Scientist: The target is a carbamoyltransferase Kae1-like domain-containing protein from an unclassified Selenomonas, possibly a single domain of it: MADYERLAHFAYIPLPGGDRAAKEPWRLALRVLHTMYGEEIALRAPKFMEEIPAGWQLLVQATAAGVNAPLTSSVGRLFDAAAALLDICRVNVYEGQAAIGLELCARRARRSGVVLPYVLEREHAPLTIDFMPVLAALADGVESLSEEERAARALDFHVTMAAAVAEVLDLLAARTGLRTVALSGGVFQNALLLEEMLARLRDFRVLLPHAAPPNDGGIAYGQAAVALARMGM

The starting nanobody, numbered sequentially along its chain, is: QVQLVESGGGLVQAGGSLRLSCAASGFTISDHFIAWYRQAPGKEREWVAAIFSRDSFIKYADSVKGRFTISRDNAKNTVYLQMNSLKPEDTAVYYCYVISGRAYWGQGTQVTVSA

Predicted structure:
């Protein structure tokens, strides 16, 4: 009999404006910058603050009060936030535009990627990956960022995502004895992310996504699932 | 020109302490993300501690949390890593890392922790 258990996920973060945050990646980027800088945000990120819509102060106040800021653990929203922080795409006119731009930007990098700080919370099940420090590292000093460094930070995000997932998979494989991994979700249409994952999962049997689009009922762009499968089924 | 110079490494017995310094020039540390990484023989370089432009936003790798403390002195343009309760597995070359227009690494300082 086959069943499943959710063993790990990314840390939940408030999604300012709810459903609108998927179309407007600048909203989550604003949350990150405000978490980092507080009242210094206009001093630290003046170009970003000039380029976002007026009335952002109300959004910050509403999010702090928990108004229309449902929690998300979606990987796609993390890609959206990274793209907005790096000034690649702050409004999606189609689903996935920000994430696609981030991949294209990352491919221009002229150095190897660096694994940025992420935190793995291990004290309870499910395991939780906190990517807020990663997003903060992408945003720090962003107003003085060269195009070369923008591309390198975009690459760092992809490398870091692959490293974080691989660490979780190693921990879960040690706990379960399972070393077959299925990658699922629209985020794995990102060839750069897939390449970084495969390089780190050489000790696993990896079942790849289909070349065709994800099924109709299961997976939206920006969601990802990693499953450990029992051997012999 | 950006330079990062690490110092303070050495040989220490398990349970001991060391304080590493990363002296920066060519940029202002208060405006940038700065991290300590380490690389043990035969292993990939891994992050250890990070301090962001906002002092209250500090992160540690699980393996060092509660034992290591990152701090900075803006007047000296220097970042510190206080390493307490050192273990043999902390043996590595420790590097200071910053992004300031591009990625910069120091040359590293060796830390060796004997049993």
């Amino acid at each position: 009999m086959a069943d499943y258990e959710r063993l790990a996920h990314f840390a939940y973060i408030p999604l300012p404006g709810g459903d609108r945050a998927a179309k407007e990646p600048w909203r989550l980027a604003l949350r990150v910058l405000h978490t980092m800088y507080g009242e210094e945000i206009a001093l630290r990120a003046p170009k970003f603050m000039e380029e976002i819509p007026a009335g952002w102060q109300l959004l910050v106040q509403a999010t702090a009060a928990g108004v229309n800021a449902p929690l998300t653990s979606s990987v796609g929203r993390l890609f959206d936030a990274a793209a907005a922080l790096l000034d690649i795409c702050r409004v999606n006119v189609y689903e996935g535009q920000a994430a696609i731009g981030l991949e294209l930007c990352a491919r221009r990098a002229r150095r190897s990627g660096v694994v940025l700080p992420y935190v793995l919370e291990r004290e309870h099940a499910p395991l939780t990956i906190d990517f807020m420090p990663v997003l903060a590292a992408l945003a720090d000093g962003v107003e003085s960022l060269s195009e070369e460094e923008r591309a390198a930070r975009a690459l760092d995000f992809h490398v870091t995502m692959a490293a974080a997932v691989a660490e979780v998979l190693d921990l879960l494989a040690a706990r379960t004895g399972l070393r077959t991994v299925a990658l699922s979700g629209g985020v794995f249409q990102n060839a750069l992310l897939l390449e970084e994952m495969l390089a780190r999962l050489r000790d696993f049997r990896v079942l790849l996504p289909h070349a065709a689009p994800p099924n109709d009922g299961g997976i939206a762009y920006g969601q990802a699932a990693v499953a450990l499968a029992r051997m012999g089924m | 020109q950006v330079q990062l110079v690490e110092s303070g490494g050495g040989l220490v017995q398990a349970g001991g302490s060391l304080r590493l310094s990363c002296a920066a020039s060519g940029f202002t540390i208060s405006d940038h993300f700065i991290a300590w990484y380490r690389q043990a023989p035969g292993k990939e370089r891994e992050w250890v501690a990070a301090i962001f432009s906002r002092d209250s936003f500090i992160k540690y790798a699980d393996s060092v949390k509660g034992r290591f403390t990152i701090s900075r002195d803006n007047a000296k343009n220097t970042v510190y890593l206080q390493m307490n309760s050192l273990k043999p597995e902390d043996t590595a070359v420790y590097y200071c890392y910053v992004i300031s227009g591009r990625a910069y690494w120091g040359q590293g300082t060796q830390v060796t922790v004997s049993a």

What is the site like?

Colleague: It combines the target's helical residues around Met36, Pro133 and Arg153 with a loop and strand from Val114 to Arg122, mixing nonpolar and charged side chains. Every structure and binding effect here is computed rather than measured. The starting nanobody cannot be placed on the target with confidence.

Scientist: The first round edits the binder at each CDR: His32→Arg, Arg54→Leu and Arg102→Ser. What happens?

Colleague: Predicted affinity is higher, and a defined pose appears. Leu54 rests against the target's Tyr37, a natural partner for a nonpolar side chain, while Arg32 grazes target Asp140 and Ser102 grazes target Glu149. No single edit can take the credit. This becomes the reference, the best design so far, on which further edits are made.

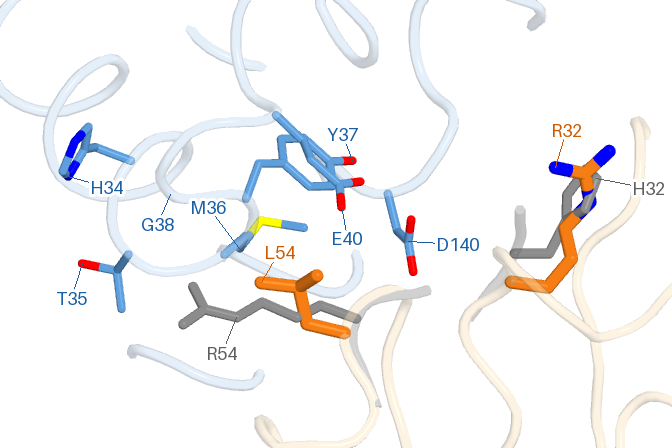
Arg54→Leu and His32→Arg near target Met36, Tyr37 and Asp140, with old side chains gray, new ones orange and target residues blue. Only one of the repeated predictions is pictured each time, with dashes for its possible hydrogen bonds; the text counts only contacts that most of the models share.

Scientist: What about Phe33→Asp in CDR1?

Colleague: Computed binding goes down sharply, and the pose becomes uncertain. Phe33 lies against the target's Pro117, Ala137 and Asp140, and its backbone hydrogen-bonds to Asp140. Aspartate probably covers that surface poorly and brings like charges together.

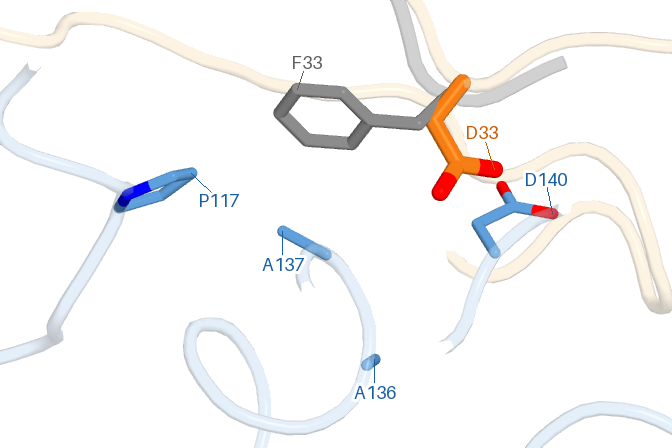
Phe33→Asp laid onto the earlier pose, with target Pro117, Ala137 and Asp140.

Scientist: And Asp31→Tyr, Phe57→Lys and Lys59→Arg together?

Colleague: Predicted affinity is much lower, with no reliable pose. In the reference, Asp31 only brushes the target's Arg44 and Asp140, while in CDR2 Phe57 contacts target Met36 and Ala136, and Lys59 meets Pro133. Putting a charge on Phe57's nonpolar patch may hurt, but these edits cannot be separated.

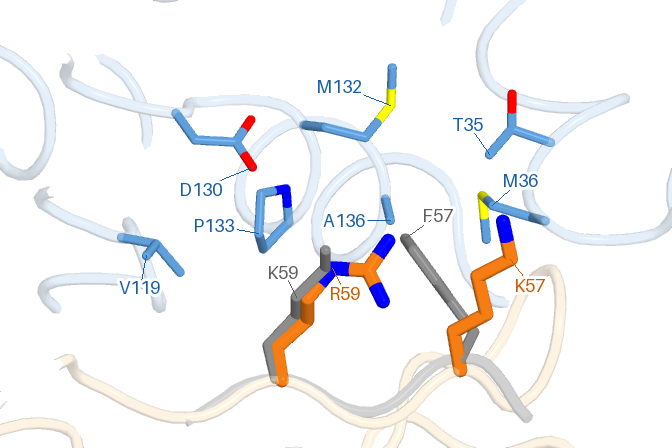
Lys59→Arg and Phe57→Lys laid onto the earlier pose, with target Met36, Asp130, Pro133 and Ala136.

Scientist: How does Phe52→Leu in CDR2 fare?

Colleague: It brings a large drop in computed binding, and the placement is no longer trustworthy. Phe52 covers the target's Pro133, Ala136 and Ala137. These small helical residues plausibly suit a broad, flat ring better than a branched chain.

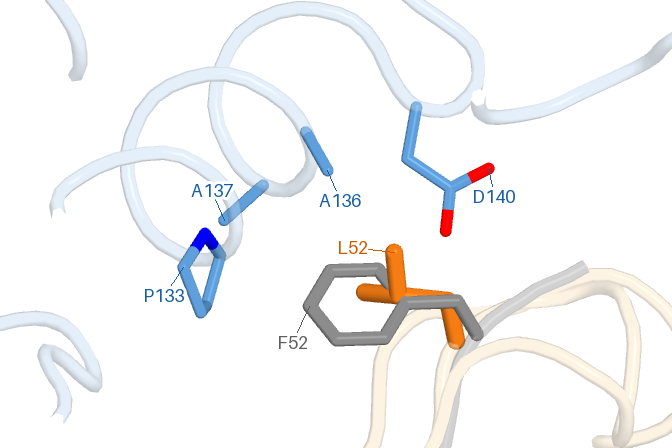
Phe52→Leu beside target Pro133, Ala136 and Ala137.

Scientist: And Phe52→Gln?

Colleague: Predicted affinity is again far lower, without a dependable pose. Glutamine offers a polar amide to that same proline and alanine patch. Taken with leucine, this suggests the ring's size and shape matter.

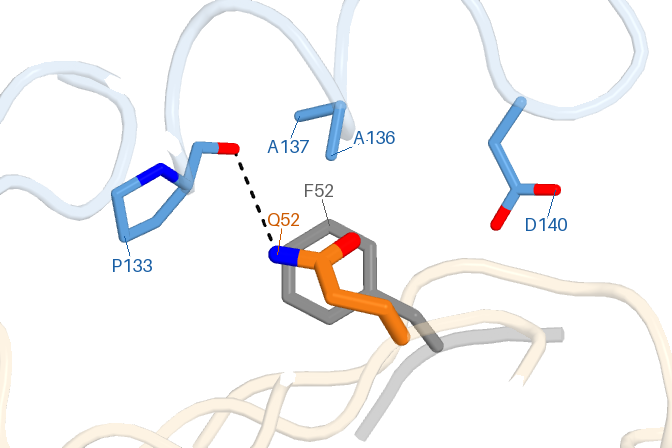
Phe52→Gln beside target Pro133, Ala136 and Ala137.

Scientist: The next round combines Phe33→Tyr, Ser53→Trp and Ser102→Met.

Colleague: Computed binding goes down steeply, and the pose is unresolved. Phe33 gains a hydroxyl where it meets target Pro117 and Ala137. Ser53, which touches target Tyr37 and hydrogen-bonds to Asp140, becomes far bulkier, and Ser102 has only its faint contact with Glu149. Crowding is plausible, but no one edit can be blamed.

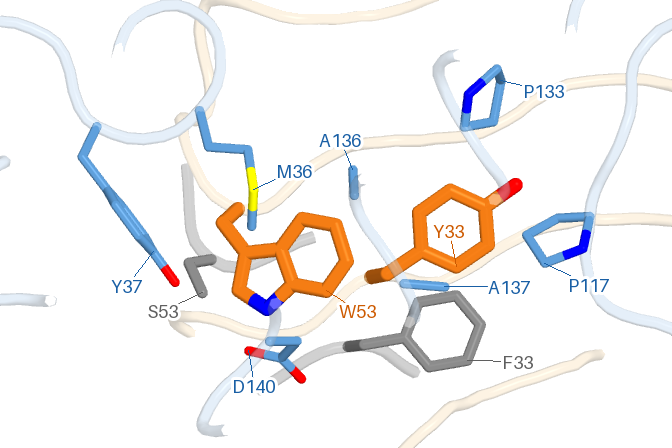
Ser53→Trp and Phe33→Tyr among target Tyr37, Pro117, Ala137 and Asp140.

Scientist: What does Asp31→Thr do?

Colleague: Predicted affinity is lower, and confidence in the pose is lost. Asp31 makes only glancing contact with target Arg44 and Asp140, so contacts explain little. A branched side chain may constrain CDR1 awkwardly.

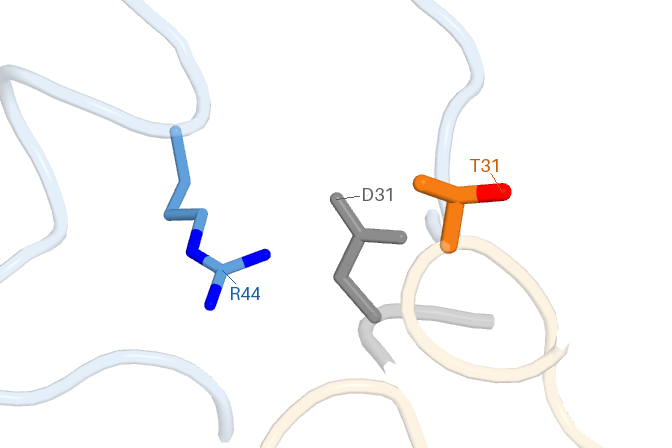
Asp31→Thr near target Arg44.

Scientist: And Lys59→Met?

Colleague: Computed binding goes down a long way, leaving no clear pose. Lys59 leans on the target's Pro133. Methionine could offer similar nonpolar contact, so the missing positive charge, near target Asp130, is a likely cause.

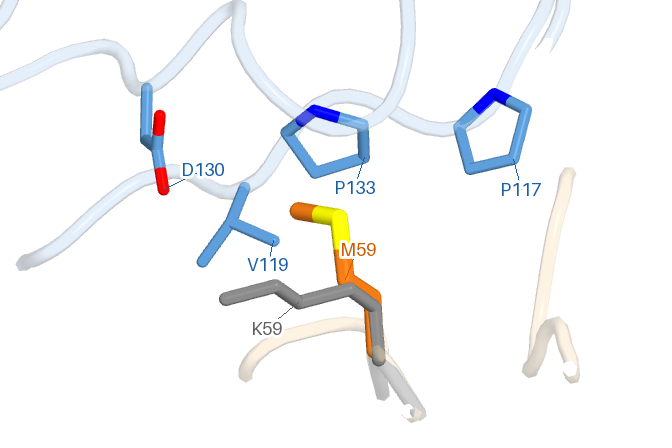
Lys59→Met laid onto the earlier pose, with target Val119, Asp130 and Pro133.

Scientist: What about Phe57→Ile?

Colleague: The result is much lower predicted affinity and an uncertain placement. Isoleucine is still nonpolar, but it may not reach across target Met36 and Ala136 as the ring does.

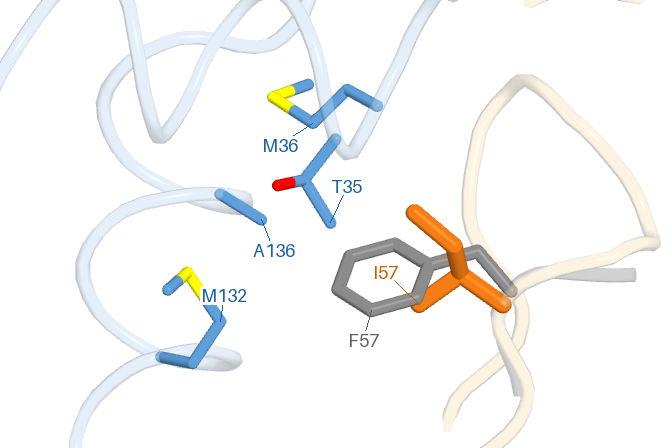
Phe57→Ile near target Thr35, Met36 and Ala136.

Scientist: In CDR3, what comes of Ile99→Trp?

Colleague: Computed binding goes down heavily, and no firm pose remains. Ile99 sits against the target's Arg153. Tryptophan can stack on arginine, but here its bulk probably does not fit.

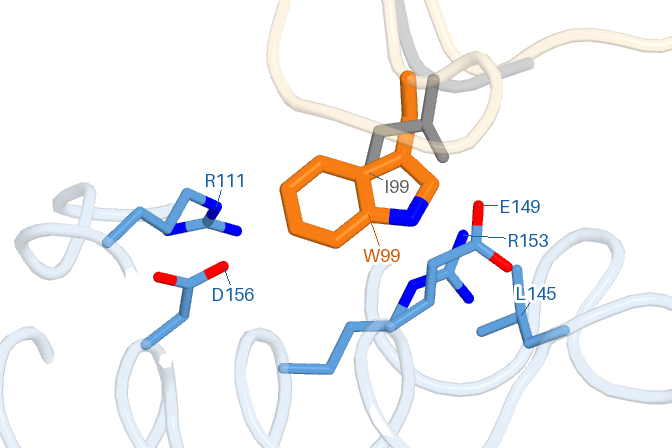
Ile99→Trp near target Glu149, Arg153 and Asp156.

Scientist: And Asp31→Gly?

Colleague: Predicted affinity is much higher, and this becomes the reference. Where aspartate only skimmed the target, Gly31's backbone hydrogen-bonds to target Arg44. The binder's Arg32 gains a salt bridge with Asp140, and its Ser53 switches its hydrogen bond from Asp140 to the backbone of target Met36, although Phe57 leaves Ala136. Removing the side chain seems to let CDR1 settle closer.

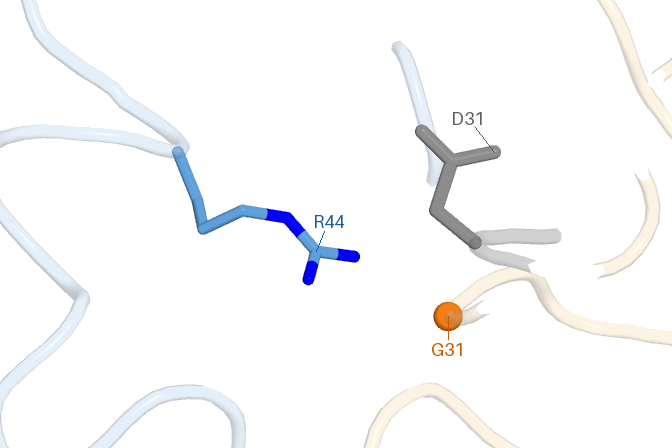
Asp31→Gly near target Arg44.

Scientist: What follows from Gly31→Ile?

Colleague: Computed binding goes down markedly. The backbone bond to target Arg44 gives way to faint contacts with Arg44 and Asp140. The binder also loses Arg32's salt bridge and Ser53's contacts with target Met36 and Tyr37. As with threonine and aspartate, a side chain here seems to obstruct the closer fit.

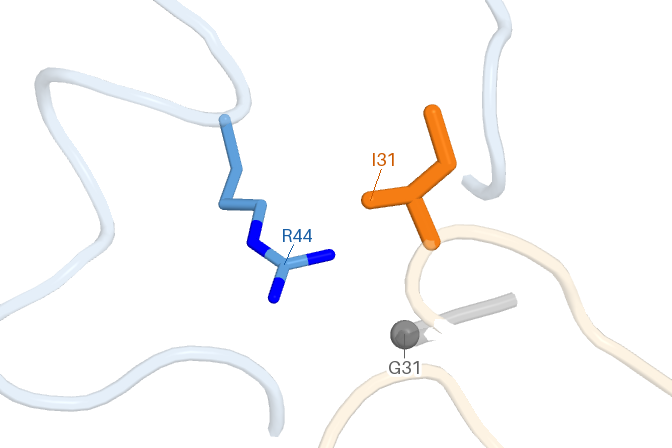
Gly31→Ile near target Arg44.

Scientist: How about Ser102→Arg, the original residue?

Colleague: Predicted affinity is far lower. Both residues scarcely reach the target's Glu149, and arginine forms no salt bridge there. The binder's Glu44 even gains one with target Arg200, and Phe57 returns to Ala136, so the contacts do not explain the drop. Still, it suggests that serine contributed in the first round.

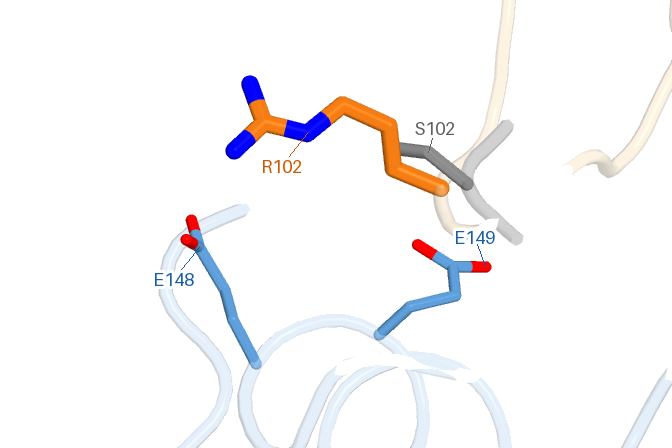
Ser102→Arg near target Glu148 and Glu149.

Scientist: And Phe33→Trp?

Colleague: Computed binding goes down substantially. Tryptophan still contacts target Pro117, Ala137 and Asp140, but the backbone bond to Asp140 disappears. So do Gly31's bond to target Arg44, Ser53's contact with Tyr37 and Lys59's with Val119. The binder's Leu54 gains contact with target Tyr37, but its Asp62 comes near the like-charged Glu121. The larger ring apparently shifts the whole binder.

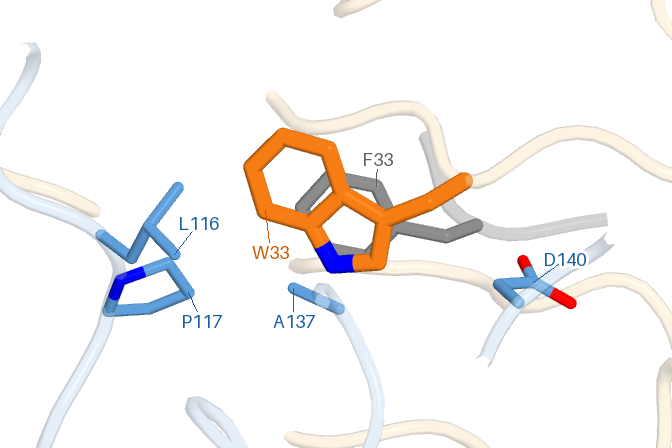
Phe33→Trp among target Leu116, Pro117, Ala137 and Asp140.

Scientist: What does Ser53→Gly do in CDR2?

Colleague: Predicted affinity is higher, making this the reference. Serine hydrogen-bonded to the backbone of target Met36 and touched Tyr37, whereas glycine just brushes Met36. However, the binder's Leu54 now makes a backbone-to-backbone bond with Met36. Ser30 takes over from Gly31 in bonding to target Arg44, and Phe33 reaches Ala136 as Phe52 leaves Ala137. Glycine probably lets the loop's backbone approach the helix.

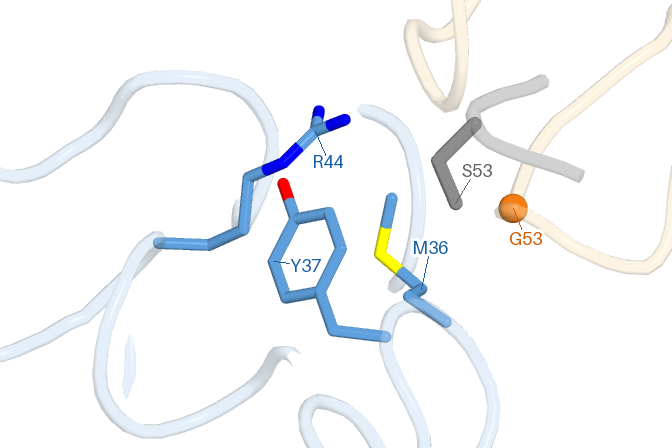
Ser53→Gly near target Met36, Tyr37 and Arg44.

Scientist: And Ser100→Arg in CDR3?

Colleague: Computed binding is about the same, so the reference stays. Serine lightly touches target Asp140 and Arg153, while arginine lightly touches Glu149 without a salt bridge. The binder's Trp47 loses contact with target Val119, and Ile99 with Asp140, at no evident net cost.

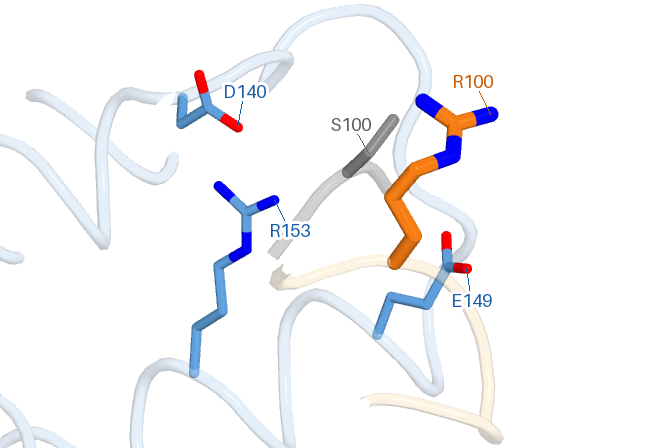
Ser100→Arg near target Asp140, Glu149 and Arg153.

Scientist: Which design is best overall?

Colleague: The one carrying Asp31→Gly, His32→Arg, Ser53→Gly, Arg54→Leu and Arg102→Ser. Its predicted affinity is far higher than the start's, and its modelled interface is confident: QVQLVESGGGLVQAGGSLRLSCAASGFTISGRFIAWYRQAPGKEREWVAAIFGLDSFIKYADSVKGRFTISRDNAKNTVYLQMNSLKPEDTAVYYCYVISGSAYWGQGTQVTVSA

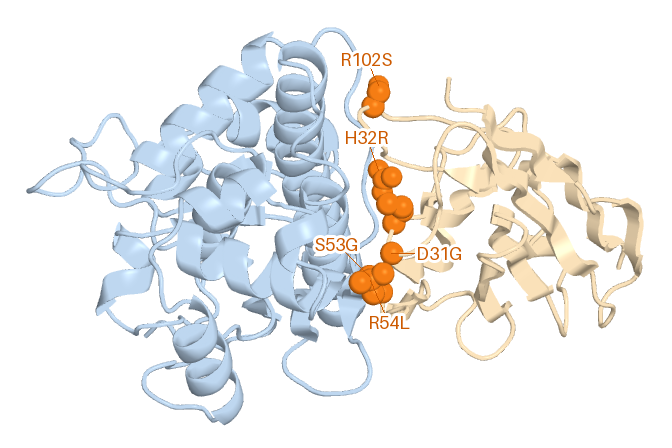
The final complex, with the target pale blue, the binder pale orange and side chains that differ from the start as orange spheres.

Scientist: What does this target want from a binder?

Colleague: The predictions favor phenylalanines at binder positions 33 and 52, covering the target's Pro117 and the helix face around Pro133 and Ala136, and another at 57, beside target Thr35. Ile99 suits the space by target Ala137, Asp140 and Arg153. Glycines at 31 and 53 appear to let the binder's backbone bond to target Arg44 and Met36, with Leu54 against target Tyr37 and Glu40.

Charges are favored where they pair: binder Arg32 with target Asp140, Lys59 with Asp130, and Asp62 with Arg122. The binder's Tyr37, Trp47, Ala50, Tyr97 and Trp105 cover the target's stretch from Val114 to Val119, though no round tests them.

The predictions argue against replacing those phenylalanines, even with other nonpolar residues, and against a side chain at 31, methionine at 59, tryptophan at 99 or arginine at 102.